Antibody Fv variants against a thioesterase

The binder, an antibody Fv, covers a surface of the thioesterase made mostly of beta strands, together with a flanking helix. All structures here are models, and every gain, loss or lack of change is a computed estimate rather than a measurement.

Target sequence: MQTYKLPKDHNFQFTVNKKQVNKNKTLKTSILYHKIEATVTSSLNLHQPASSISFKSIEFDFIKNAFLNDKLIIHNYIKKLSDSEVILHITVSKKAEKERNIICKAVFGYNFLNGS

Starting design: VH: EVQLLESGGGLVQPGGSLRLSCAASGFPLIYYRMSWVRQAPGKGLEWVSSIVGGRGITYYADSVKGRFTISRDNSKNTLYLQMNSLRAEDTAVYYCARLSLLLWDNSKNRHVWGQGTTVTVSS VL: QAVLTQPASLSASPGASASLTCTLRSGISVGSYSIYWYQQKPGSPPQYLLRYYSDSDKQQGSGVPSRFSGSKDASANAGILLISGLQSEDEADYYCMIWHGNDLVFGGGTKLTVL

This is the structural model for those sequences.
């Protein structure tokens, strides 16, 4: 009998450096994608049953640009967890004390394979 | 401003091949699950294939596995459906669609359908 | 054996309500799925109406009138699309859809006639 563990919320921080920006000093969307995906993978590893999981869907909502030297926080959390699926929501924001400064939101959905 | 435009439909004989294209504007394809959905004349909607995420993970309906290949060109922001070994039952309007798994509470409409392109498989 | 079953047709009078059902096959539970609804008029692509998972987890499509609403009937293992205050422009085909396994699965569609 396999024991399922619940996904845990994760925060990941990074500062946008020169190698990660386009000519206009905005964060490359490919870099942002890979940073987000790495955080999601880490959360799923903590939820690792013996059975495999399959990638259901992904969606992004790009709200504003991030720029060179911005300090970003990637926060993911469980939106839905059932015996058949897990859905994680991701919010990327600038580290600012005065207001929430959301860069993008994303949703990652996975199915649990029916392994009994 | 978000749009999908299909092309490449036509008349083809059974056993033939055809490649459909779907030009996307207003959003980058790699961040979504993109799907082909078809509708035979007078019939309902049938999901055909999807491609999802940056790695391009693909899924196919059993009725088309081994015959159809979904792909995309991210530099052209264009989705493709390569259809081989066509059969009369593949006759349909083929829609390109962005079908959303949205669970957040903003009011944006995230489901987008193209106008469709017609494939007729007939002798 | 079909994953989703919809009645082929339904008729209702202007101003009345129509309740369109989307029944899941035995072995899968409506409680575990978001039910997506689409409207399609002749010669046009489908248009998204709404998604229903629960009263606290649902979404109305942009510009979709509030007289369209979703629900579930757990005893019938069905998703429900309710259209109240029927208008002549509501005459259309209606499809439900779920994510099932690796597939997106559509119901067979219901043709709604407004008499």
């Amino acid at each position: 009998m396999q024991t399922y563990k619940l996904p845990k919320d994760h925060n990941f921080q990074f500062t946008v450096n020169k190698k990660q920006v386009n000519k206009n000093k905005t964060l490359k969307t490919s870099i942002l994608y890979h940073k987000i995906e790495a955080t999601v993978t880490s959360s799923l590893n903590l939820h690792q049953p013996a059975s495999s999981i399959s990638f259901k869907s992904i969606e992004f909502d790009f709200i504003k640009n991030a720029f060179l030297n911005d300090k970003l926080i990637i926060h993911n959390y469980i939106k839905k967890l059932s015996d058949s699926e897990v859905i994680l929501h991701i919010t990327v924001s600038k580290k600012a004390e005065k207001e929430r400064n959301i860069i993008c939101k994303a949703v990652f959905g996975y199915n649990f394979l029916n392994g009994s | 401003e978000v749009q999908l435009l299909e092309s490449g439909g036509g008349l083809v004989q059974p056993g033939g091949s055809l490649r459909l294209s779907c030009a996307a504007s207003g959003f980058p394809l790699i961040y979504y699950r993109m799907s082909w959905v078809r509708q035979a004349p007078g019939k309902g909607l049938e999901w055909v294939s999807s491609i999802v995420g940056g790695r391009g993970i693909t899924y196919y309906a059993d009725s088309v596995k081994g015959r159809f290949t979904i792909s995309r060109d991210n530099s052209k922001n264009t989705l493709y459906l390569q259809m081989n070994s066509l059969r009369a039952e593949d006759t349909a309007v083929y829609y390109c669609a962005r079908l959303s798994l949205l669970l957040w509470d903003n009011s944006k409409n995230r489901h987008v359908w193209g106008q469709g392109t017609t494939v007729t498989v007939s002798s | 054996q079909a994953v989703l079953t919809q009645p082929a047709s339904l008729s209702a009078s202007p101003g009345a309500s129509a309740s369109l059902t989307c029944t899941l096959r035995s072995g899968i539970s409506v409680g575990s799925y978001s039910i997506y609804w689409y409207q399609q008029k002749p010669g046009s692509p489908p248009q998204y109406l709404l998604r229903y998972y629960s009263d606290s987890d649902k979404q109305q499509g942009s510009g979709v009138p509030s007289r369209f609403s979703g629900s579930k009937d757990a005893s019938a293992n069905a998703g429900i699309l309710l259209i109240s205050g029927l208008q002549s422009e509501d005459e259309a085909d209606y499809y439900c859809m779920i994510w099932h396994g690796n597939d997106l699965v559509f119901g067979g569609g219901t043709k709604l006639t407004v008499l």

Binder residues are marked HC for the heavy chain or LC for the light chain, and unmarked residues belong to the target. Numbering is sequential along each chain. The starting design is the first running best.

The first mutant is HC S100->D in CDR-H3, and its predicted effect is negative. The serine hydrogen-bonds to target E59, while the mutant cannot be placed reliably on the target. Aspartate probably removes a donor and sets one negative charge against another.

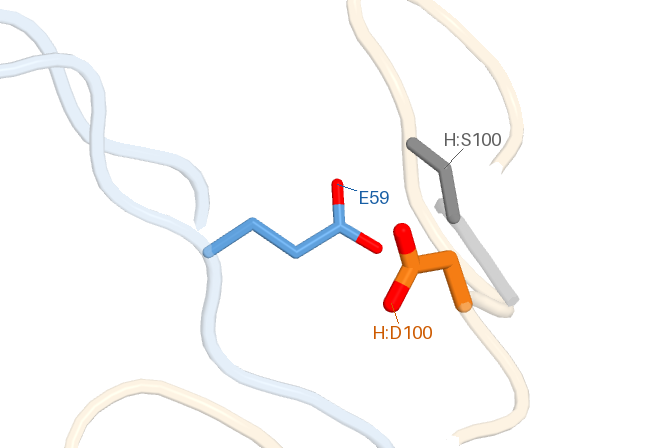
HC S100->D beside target E59, with the old side chain gray, the new one orange and the target blue. The close-ups each come from a single predicted structure, whose polar contacts are dashed; some don't hold up in repeat predictions, and the text doesn't count them.

HC L102->Y, further along CDR-H3, has a negative predicted effect. The leucine lies against E59 and hydrogen-bonds to it through the backbone. With tyrosine the model finds no dependable binding mode, perhaps because the larger ring does not fit this part of the loop.

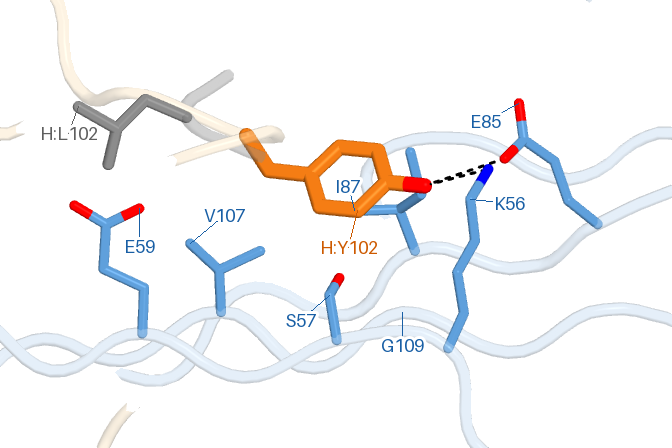
HC L102->Y among target residues including S57, E59, I87 and V107.

For HC Y59->N in CDR-H2, the predicted effect is negative. The tyrosine hydrogen-bonds to the backbone of F55, and the mutant's placement is uncertain. Asparagine can also donate a hydrogen bond, but it is probably too short to reach the strand.

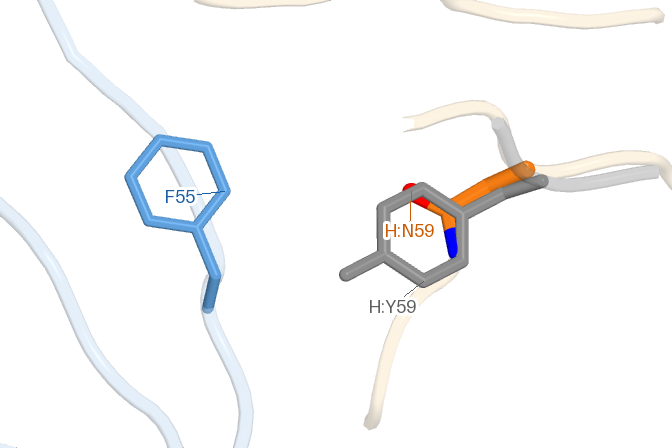
HC Y59->N beside target F55.

HC L103->R in CDR-H3 has a positive predicted effect and becomes the running best. The leucine rests against I87, whereas the arginine has no consistent partner. HC L101 also loses its contacts with S57 and E59, and LC Y53 leaves K80, so these contact changes do not explain the gain.

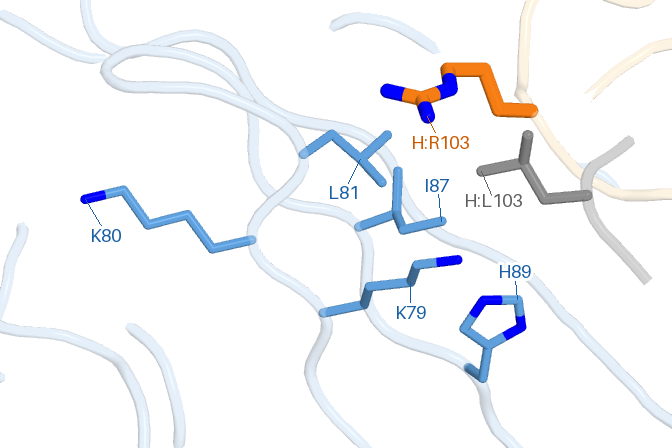
HC L103->R near target K79, K80, I87 and H89.

On that background, the predicted effect of HC L102->S is negative. The leucine now nestles against S57, I58, E59 and V107, and the serine mutant yields no trustworthy complex. In this arrangement of the loop, a small polar side chain likely gives up useful hydrophobic contact.

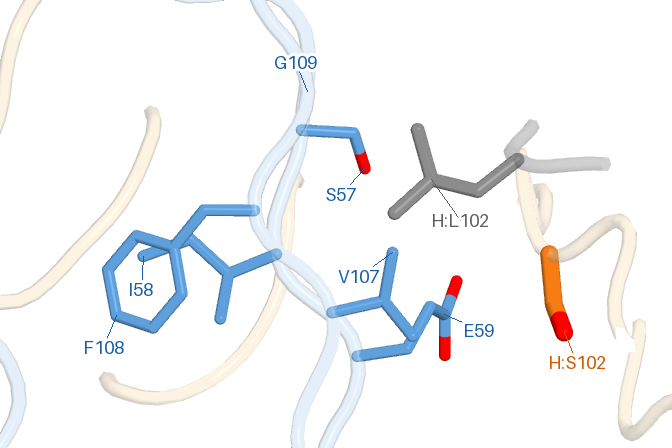
HC L102->S laid onto the earlier design's pose, near target S57, I58, E59 and V107.

The next mutant pairs HC P28->N in CDR-H1 with HC N106->D in CDR-H3. The predicted effect is strongly positive, and both substitutions are carried forward. Neither residue at HC 28 keeps contact with the target. At HC 106, an asparagine that grazes D61 becomes an aspartate close to it, a normally unfavorable pairing of like charges, and HC W104 loses contact with H89. The contacts do not account for the improvement, and neither substitution can be credited alone.

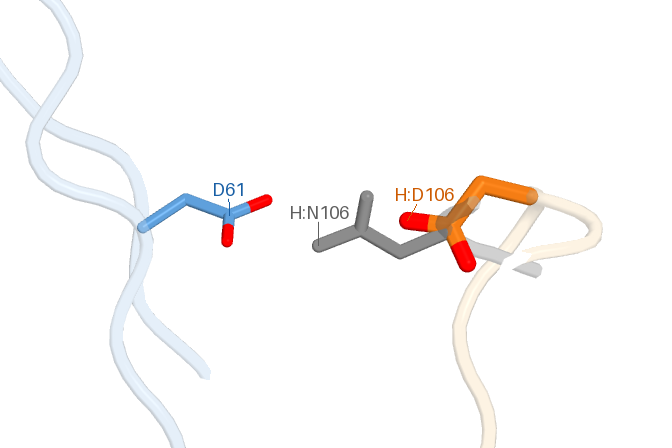
HC N106->D beside target D61.

With LC Y53->K in CDR-L2, the predicted effect is positive, and the lysine joins the running best. Neither side chain engages the target consistently here. Elsewhere, HC R103 gains contact with V107, LC W99 meets S57, and the LC G101 backbone hydrogen-bonds to N111. The benefit may be indirect, arising from a shift in how the Fv sits.

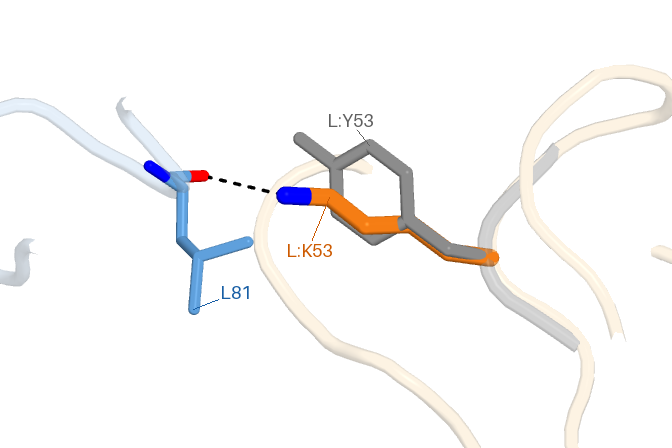
LC Y53->K near target L81, with the old binder laid onto the new pose.

HC L102->S, HC R103->Y and LC K53->Y together have a positive predicted effect, giving a new running best. At HC 103, arginine's contacts with H89 and V107 give way to a tyrosine that lies against K79, K80 and I87. It hydrogen-bonds to K80 and, through its backbone, to H89. The restored LC Y53 also meets K80, and aromatic rings plausibly suit the long aliphatic stems of these lysines. HC I57 gains contact with F55, HC L101 reaches K56, and HC W104 hydrogen-bonds to E59.

By this stage HC L102 only brushes E59, as does the serine that replaces it. This may be why a substitution that is harmful in the earlier background is accommodated here, although the separate effects of the three changes are unknown.

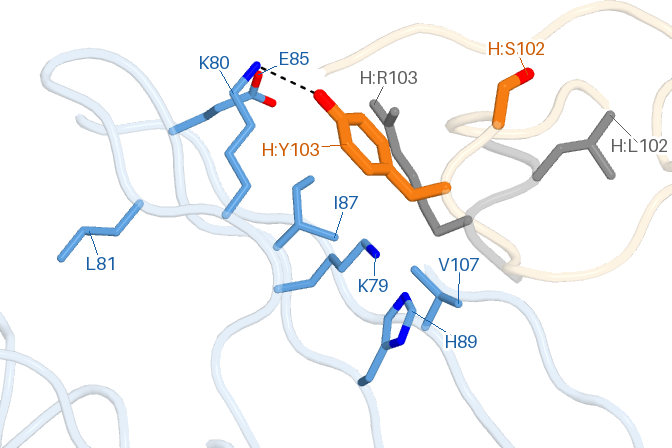
HC R103->Y and HC L102->S near target K79, K80, I87, H89 and V107.

Combining HC V52->F in CDR-H2 with HC L101->S in CDR-H3 has a strongly negative predicted effect. The valine sits against F55 and S57, while phenylalanine touches F55, K56 and I58. Serine at HC 101 keeps the backbone hydrogen bond to E59 but trades leucine's packing against K56 and S57 for a hydrogen bond to S57. HC Y103 adds a hydrogen bond to E85. Crowding by the ring, loss of the leucine's nonpolar surface, or both may outweigh the new polar contacts.

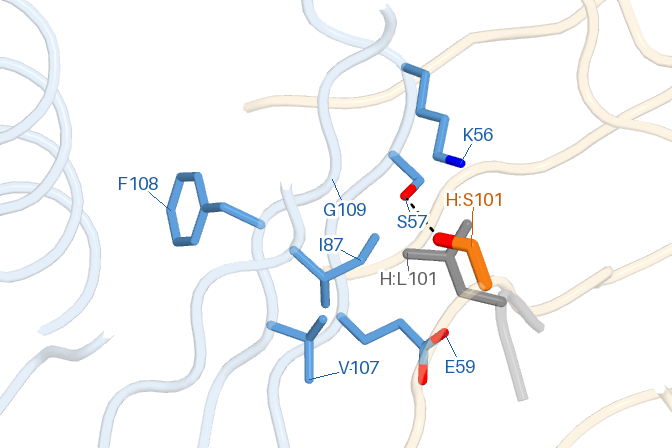
HC L101->S among target residues including K56, S57, E59 and V107.

HC L99->I in CDR-H3 is predicted to be neutral and is not kept. Both isomers only skim S57, so the change in branching probably matters little to the interface.

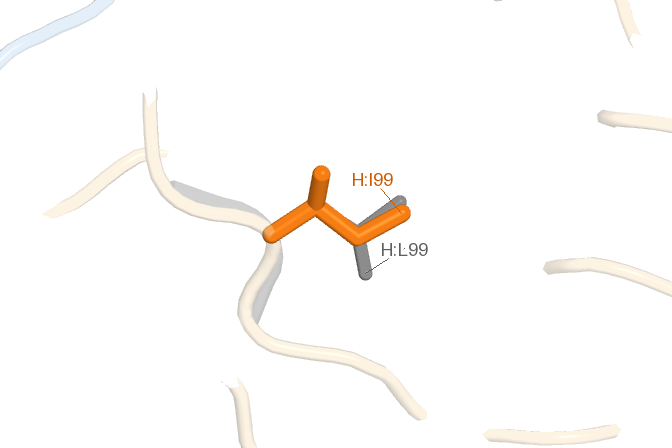
HC L99->I, with no target residue close enough to be drawn.

For HC R55->P in CDR-H2, the prediction is essentially unchanged, and the running best keeps arginine. Its salt bridge to E37 on the helix is replaced by glancing contact with Y33 and E37. That bridge seems to contribute little, as is common for surface ion pairs.

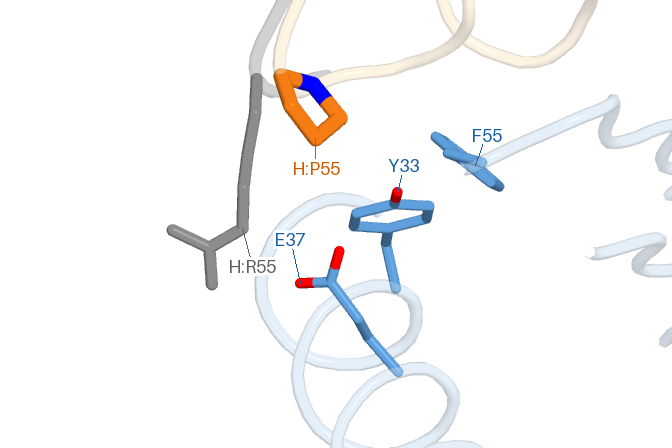
HC R55->P near target Y33, E37 and F55.

The mutant with HC V52->I, HC Y103->T and HC W104->F has a neutral predicted effect and is not carried forward. Isoleucine preserves valine's contacts with F55 and S57. Threonine hydrogen-bonds to H89 but gives up K79, K80 and I87. Phenylalanine still covers E59, K105, A106 and V107, without tryptophan's hydrogen bond to E59 or its reach to F60 and D61.

Elsewhere, HC Y32 gains packing against F60 and HC L101 against I87, while LC D57 loses its salt bridge to K80 and HC R110 approaches the like charge of K105. The gains may offset the losses.

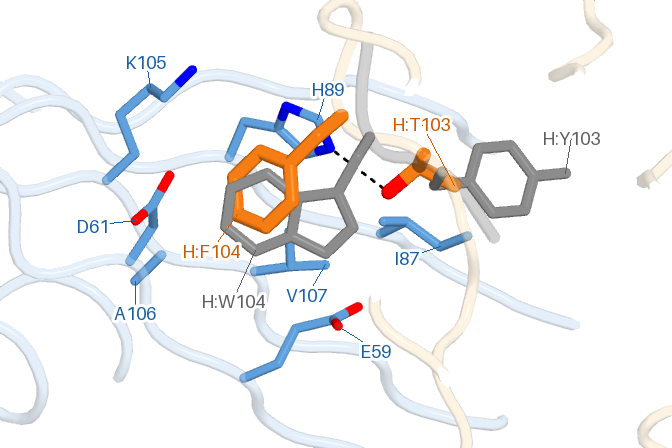
HC W104->F and HC Y103->T near target E59, D61, H89, K105 and V107.

For HC Y32->K in CDR-H1, HC I57->L in CDR-H2 and LC N102->D in CDR-L3, the joint predicted effect is strongly negative. In the running best, HC Y32 lies against E59 and hydrogen-bonds to the F60 backbone, HC I57 touches F55, and LC N102 hydrogen-bonds to S54. The mutant has no reliably modelled position. All three changes disturb contacts along the same strand, which may explain the drop, but none can be singled out.

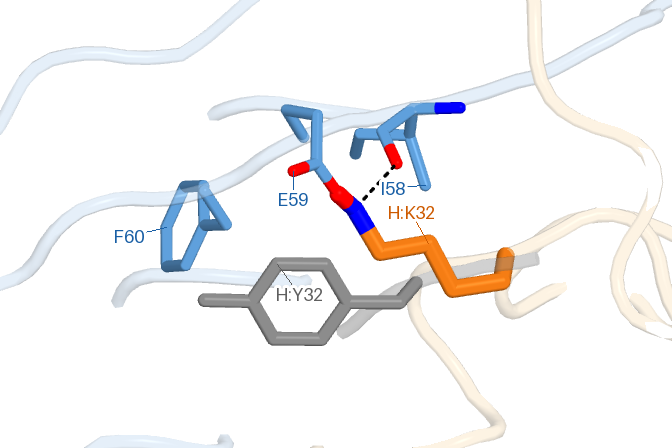
HC Y32->K beside target I58, E59 and F60.

LC Y53->H leaves the prediction about level, so tyrosine stays. Histidine hydrogen-bonds to K80 where tyrosine leans against it, and HC Y32 gains packing against F60. Either ring appears acceptable beside this lysine.

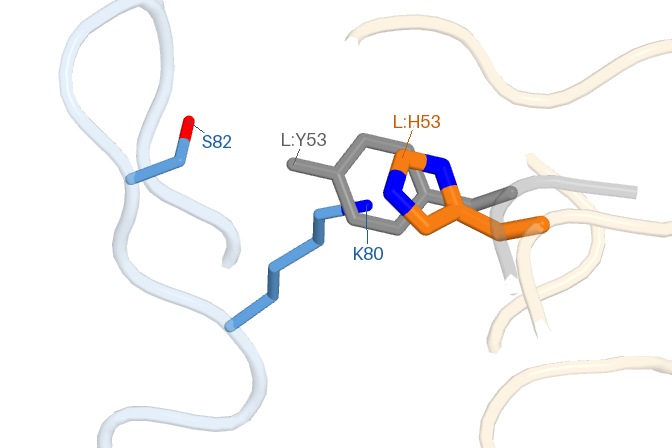
LC Y53->H near target K80 and S82.

The best design overall differs from the start by HC P28->N, HC L102->S, HC L103->Y and HC N106->D, with the light chain back at its starting sequence. The net predicted effect is strongly positive, and the interface is modelled with confidence.

Final design: VH: EVQLLESGGGLVQPGGSLRLSCAASGFNLIYYRMSWVRQAPGKGLEWVSSIVGGRGITYYADSVKGRFTISRDNSKNTLYLQMNSLRAEDTAVYYCARLSLSYWDDSKNRHVWGQGTTVTVSS VL: QAVLTQPASLSASPGASASLTCTLRSGISVGSYSIYWYQQKPGSPPQYLLRYYSDSDKQQGSGVPSRFSGSKDASANAGILLISGLQSEDEADYYCMIWHGNDLVFGGGTKLTVL

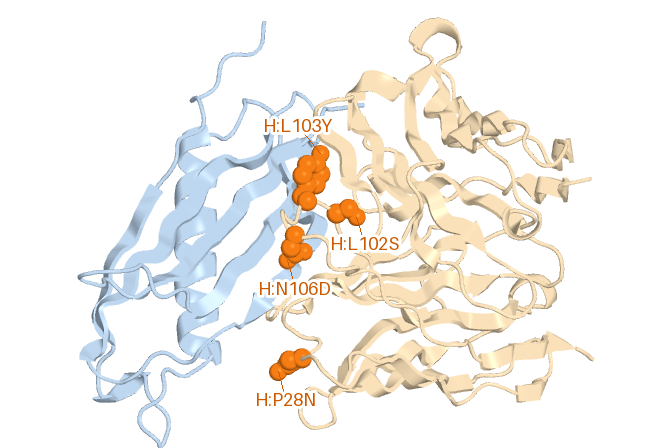
The whole final complex, with the target pale blue, the binder pale orange and the side chains that differ from the start as orange spheres.

The predictions favor a binder that follows the target strand from S54 to F62 with both hydrogen bonds and nonpolar cover. Tyrosines at HC 32 and HC 59 reach its backbone, and a small neutral donor at HC 100 meets E59. A compact branched residue at HC 52 and leucine at HC 101 cover F55 to S57, although the evidence for these positions and HC 32 comes from combined substitutions. HC Y31, HC R33 and LC W99 also line this strand but are untested.

On the neighboring strands, the predictions favor an aromatic ring at HC 104 over K105 to V107 and tyrosine at HC 103 against K79, K80 and I87, though a mutant with phenylalanine and threonine there does about as well. HC N28 and HC D106 are favored as a pair, for reasons the contacts leave open. HC 55, HC 99 and LC 53 allow some variation, and HC 102 accepts serine in a background where leucine makes little contact. The predictions argue against aspartate at HC 100, asparagine at HC 59, tyrosine at HC 102, a bulky HC 52 paired with a small polar HC 101, and the combination of HC K32, HC L57 and LC D102.